Designing a minibinder against a Sphingomonas ketopantoate reductase C-terminal domain-containing protein

The chemical problem at this site is how to grip a mostly helical surface where small alanines lie among charged and polar side chains. Alanine offers little to wrap around, so a binder has to fit closely while finding partners for the polar groups it covers. The target is a ketopantoate reductase C-terminal domain-containing protein from Sphingomonas, and the binder is an 80-residue miniprotein that meets it with two helices and their flanking loops. All structures and binding effects described here are computed, and none has been measured.

Target sequence: MTSDDTITARAEMSARIATIDWRAGPTRLGPDIDRIRALAEHHHLPGAVAAAHQLRTAVARGERGVPVHRLLALLHEAVTGEYPGSPTEQDARSSVAA

Starting binder: SSNERISKKTKKRALKMLKNTAKRLKKAIKKKKKEMAAAGGEEDEEAAEEDLDDLLFLIMLKNAIKKDIKSIESLPLTDD

The predicted pose of the binder on its target:
């Protein structure tokens, strides 16, 4: 599994997040969320896996609107937060690694 | 694994995918605004609030995709 494969997967996950129809019910949303979780798991993105699980649980409970939108935003950040373009994350990563 | 680099081919593919997604979101935002305008004089406060929440979220998604594009554009290329 290469860096290129993971970057492509992150872009795919972002695109999938952006195309989810949040007005749909759990029957339609569930598979979309599960597909994102599977990609995240395959590419060893445990933060994204956890965020996808939280979102899946919220949808299964019938949560709608702002709570779901917030969880989708968190999922997107988890999918893309490992991009090297974030100075804050780079600083935190350096501190923790010591 | 310690730094993220991509091939020219992968960078181009990822950017094309994300830019296409951004275009779809722009169209979705425009469509949502038209639907809300066609609903005019919202009769139900709850429906109006839901429409606004949906619109704001589409805008947030578009901004998120634009951020993704910037992040990938800034990635250094591999030399292979």

Each mutant is made from, and compared with, the parent, meaning the best design up to that point.

1. I6R, in the binder's N-terminal loop, lowers predicted affinity. Ile6 rests against the target's Ile7, whereas arginine only grazes the target's Asp4. Two neighbours also lose hydrogen bonds to Asp4, binder Ser7 its backbone bond and Thr10 its own, and binder Met17 comes off the target's Ala11. The isoleucine pair probably helps seat this end of the binder, and Ile6 stays.

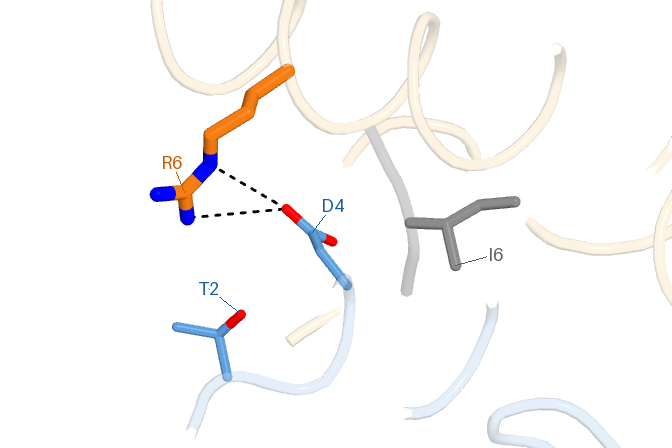
I6R near target Thr2 and Asp4, with the old binder laid onto the new pose; close-ups show the old side chain in gray, the new one in orange and target residues in blue. In every panel, a dashed line is a polar contact in that particular model; the discussion ignores those that don't recur across predictions.

2. With S71Q, in the binder's second helix, predicted affinity is essentially unchanged. Serine just brushes the target's Tyr83, and glutamine just brushes its Thr80. One marginal contact seems as good as the other, so the parent is retained.

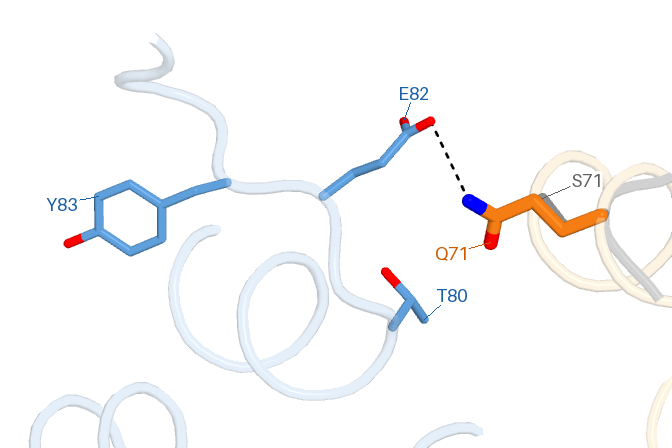
S71Q beside target Thr80, Glu82 and Tyr83.

3. A64V, also in the second helix, scores below the parent. Both alanine and valine lie against the target's His76, so the extra bulk finds no new partner. Valine may crowd the ring, and its branching suits a helix less well, though the contacts do not settle the cause. Ala64 is kept.

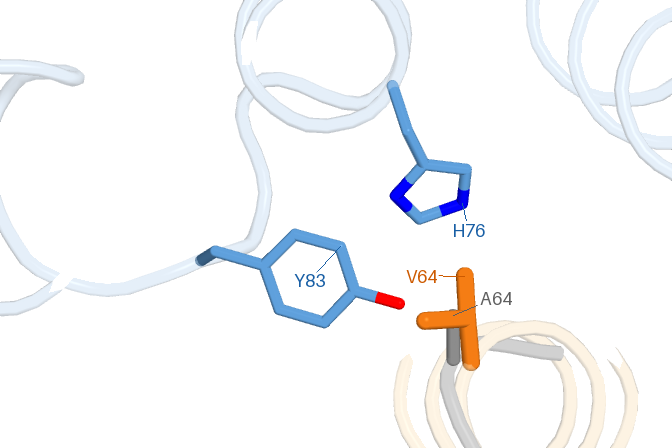
A64V with target His76 and Tyr83.

4. Predicted affinity rises with T10A, in the binder's first helix. Threonine both touches the target's Asp4 and hydrogen-bonds to it, while alanine keeps the contact without the bond. An interface hydrogen bond may be worth little when both partners could bond to water instead, and alanine's smaller size and stronger helix preference plausibly outweigh the loss. This mutant becomes the parent.

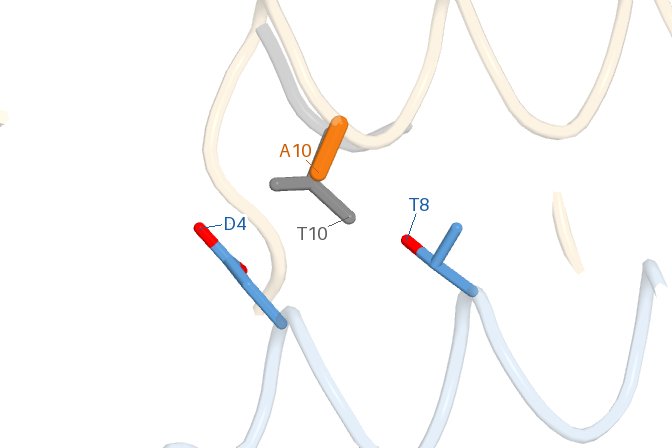
T10A next to target Asp4 and Thr8.

5. I6L, back in the N-terminal loop, gives much lower predicted affinity. The contact with the target's Ile7 disappears, and leucine only skims the target's Asp4. Leucine matches isoleucine in size and is similarly hydrophobic, which suggests that the position of the branch matters here. The replacement is dropped.

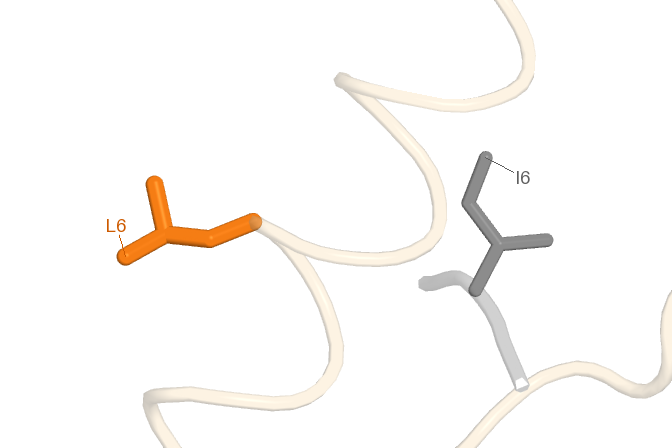
I6L, with the old binder laid onto the new pose and no target residue near enough to draw.

6. D68Y, in the second helix, scores about level with the parent. Aspartate hydrogen-bonds to the target's Ser14 and His76. Tyrosine gives up those bonds and lies against target Arg10, Ala11, Ser14 and Thr80, while binder Asp53 and Asp54 lose touch with target Val66 and Trp22, respectively. The gains and losses appear to cancel, and Asp68 remains.

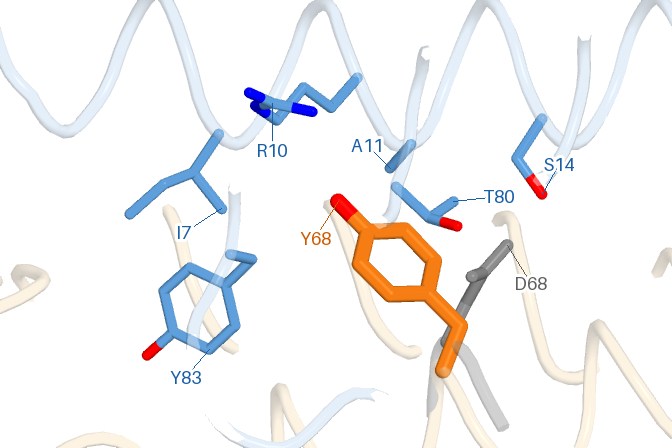
D68Y among target Ile7, Arg10, Ala11, Ser14, Thr80 and Tyr83, with the old binder laid onto the new pose.

7. For R24Q, in the first helix, predicted affinity is higher. Arginine leans on the target's Thr19 and glutamine hardly reaches it, so the contacts do not explain the gain. One possibility is that removing a positive charge eases repulsion within this lysine-rich helix. R24Q joins T10A in the parent.

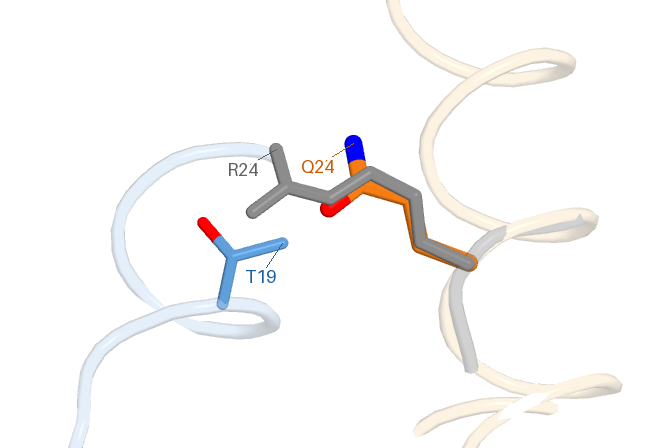
R24Q beside target Thr19.

8. Predicted affinity falls with A64L. In the current parent, Ala64 is only lightly in touch with the target's His76. Leucine makes a fuller contact, but further along the second helix Asp54 loses its contact with the target's Trp22. Since leucine is a good helix former, excess bulk is a better shared explanation for this and the valine result than helix preference. The parent keeps alanine.

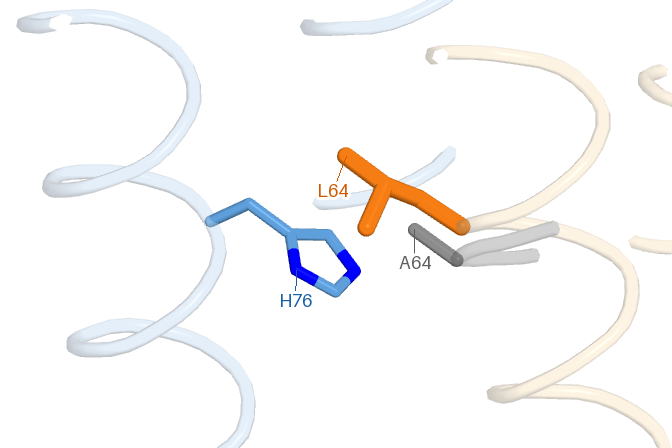
A64L next to target His76.

9. N63S makes no real difference to predicted affinity. Neither asparagine nor serine has a lasting contact with the target from this second-helix position, which fits a neutral exchange of small polar side chains. It is not carried forward.

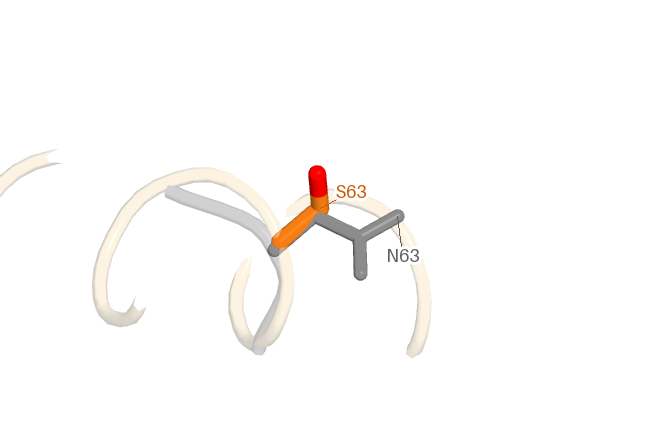
N63S, with no target residue close enough to be shown.

10. A10I scores far below the parent. Isoleucine still sits against the target's Asp4, as alanine does, but on the other helix binder Asp54 loses a hydrogen bond to the target's His69. A bulky hydrocarbon is a poor neighbour for a carboxylate, and the distant loss suggests that making room for it shifts the binder. Ala10 stays.

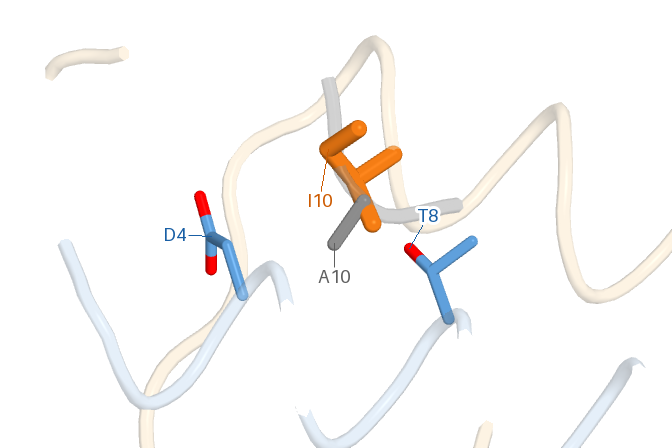
A10I with target Asp4 and Thr8.

11. With D54T, in the second helix, predicted affinity falls sharply. Aspartate rests on the target's Trp22 and hydrogen-bonds to its His69, whereas threonine manages only a glancing contact with His69. Binder Asp53 picks up a bond to that histidine and binder Met60 meets the target's Ala73, yet these do not make up the loss. The carboxylate seems to be particularly well placed at position 54, and it is retained.

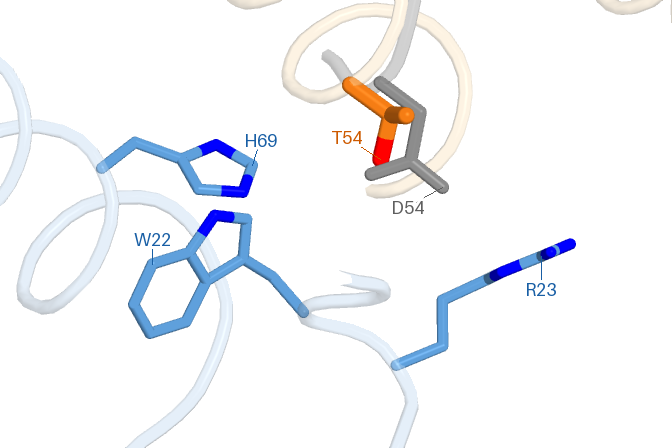
D54T near target Trp22, Arg23 and His69.

12. Predicted affinity is far lower for I6S. Like arginine and leucine, serine leaves the target's Ile7 and scarcely reaches its Asp4. Binder Asp53 also parts from the target's Val66, and Asp54 loses its bond to the target's His69. The common loss of the Ile7 contact points to binder Ile6 as an anchor for the loop, and the parent is unchanged.

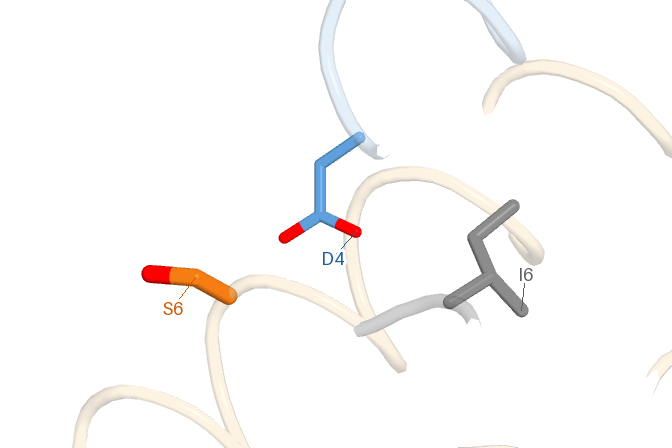
I6S near target Asp4, with the old binder laid onto the new pose.

13. M17R, in the first helix, leaves predicted affinity about where it is. Methionine covers the target's Ala11 and Glu12. Arginine forms a salt bridge with Glu12 and touches the target's Ala15, but it also brings its charge near the target's Arg16. That repulsion and the cost of shedding water may offset the new ion pair, and Met17 is kept.

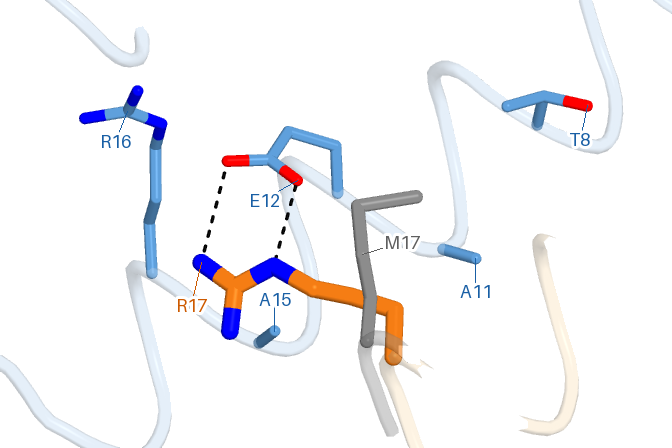
M17R among target Thr8, Ala11, Glu12, Ala15 and Arg16.

14. L18M, one position along, brings a large fall in predicted affinity. Leucine contacts the target's Ala11, and methionine reaches both Ala11 and Ser14, while binder Met17 gains the target's Ala15. However, binder Arg13 comes away from the target's Thr8, and the bond from binder Asp54 to target His69 is lost. The longer side chain may gain local contact at the expense of the overall fit, and the replacement is discarded.

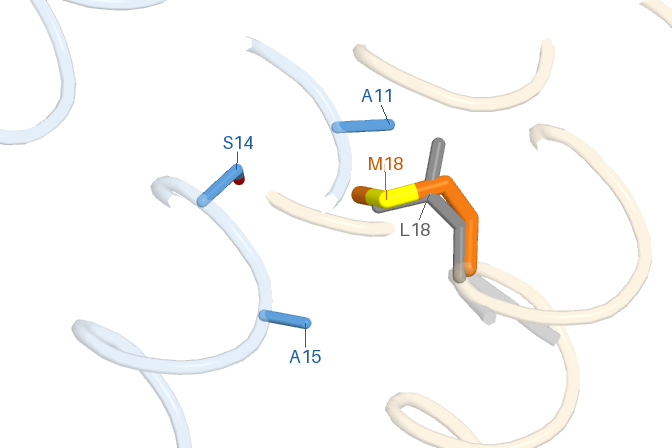
L18M facing target Ala11, Ser14 and Ala15.

15. A10N has much lower predicted affinity than the parent. Asparagine keeps alanine's contact with the target's Asp4 and adds a hydrogen bond to it, but binder Arg13 loses target Thr8 and binder Asp54 loses its bond to target His69. Threonine, isoleucine and asparagine all score below alanine, so small size or helix preference probably counts for more here than a polar partner for Asp4. Ala10 remains.

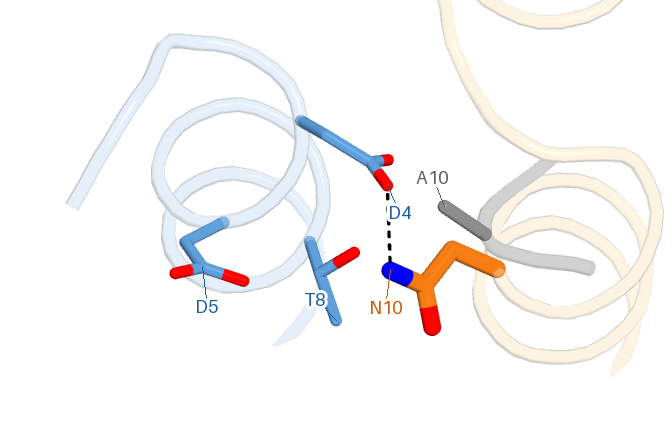
A10N with target Asp4, Asp5 and Thr8.

16. L18G scores about the same as the parent. Glycine gives up leucine's contact with the target's Ala11 and makes no stable one of its own, while binder Gln24 settles against the target's Thr19. Either the leucine contact is worth little or the new one compensates. Taken with L18M, this suggests that position 18 tolerates a gap better than extra reach. The parent keeps Leu18.

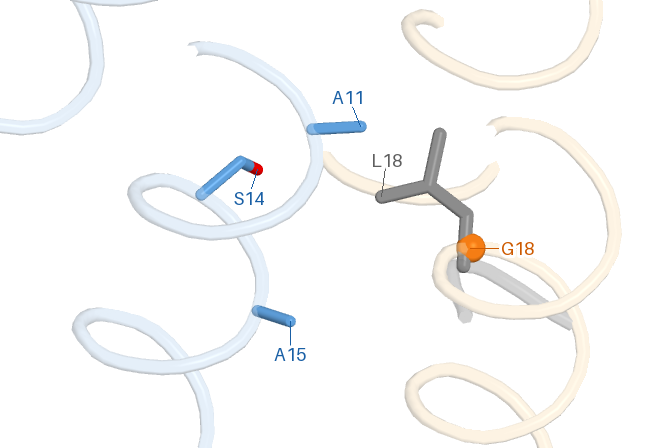
L18G facing target Ala11, Ser14 and Ala15.

The best design overall is T10A/R24Q. Its predicted affinity is far higher than that of the starting binder, and its interface is modelled with confidence.

Final binder: SSNERISKKAKKRALKMLKNTAKQLKKAIKKKKKEMAAAGGEEDEEAAEEDLDDLLFLIMLKNAIKKDIKSIESLPLTDD

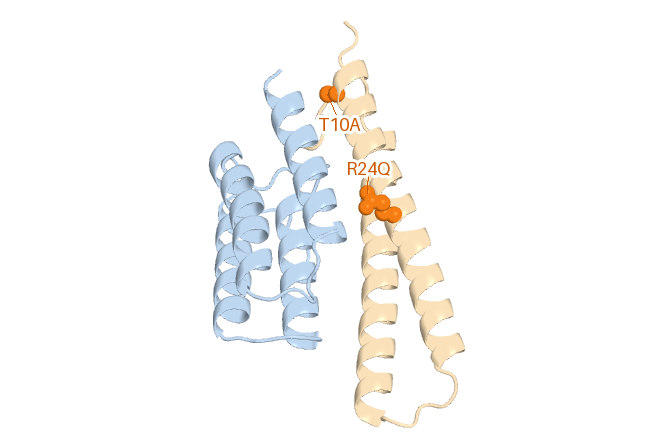
The whole final complex, with the target in pale blue, the binder in pale orange and the side chains changed by T10A/R24Q as orange spheres.

For this target, the predictions favor a close fit at several separate points. At the binder's N-terminal end, they favor isoleucine at position 6 against the target's Ile7 and alanine at position 10 against its Asp4, with binder Ser7 supplying hydrogen bonds to that aspartate. On the second helix, they favor aspartate at position 54, meeting target Trp22 and His69. Its bond to His69 disappears in most of the mutants with the largest predicted losses, even when the replacement is far away. Between these points, binder Phe57, Leu58, Leu61 and Ile65 form a hydrophobic face over target Trp22, Leu72, Ala18 and their neighbours, although no mutant tests them.

Elsewhere on the binder, the predictions favor a small residue at position 64 and glutamine over arginine at 24. There is latitude for arginine at 17, glycine at 18, serine at 63, tyrosine at 68 and glutamine at 71, each taken singly. They argue against replacing Ile6 even with leucine, adding bulk at 10 or 64, putting methionine at 18, or trading the carboxylate at 54 for threonine. In these models, an added local contact is no bargain when it disturbs the fit across the rest of the site.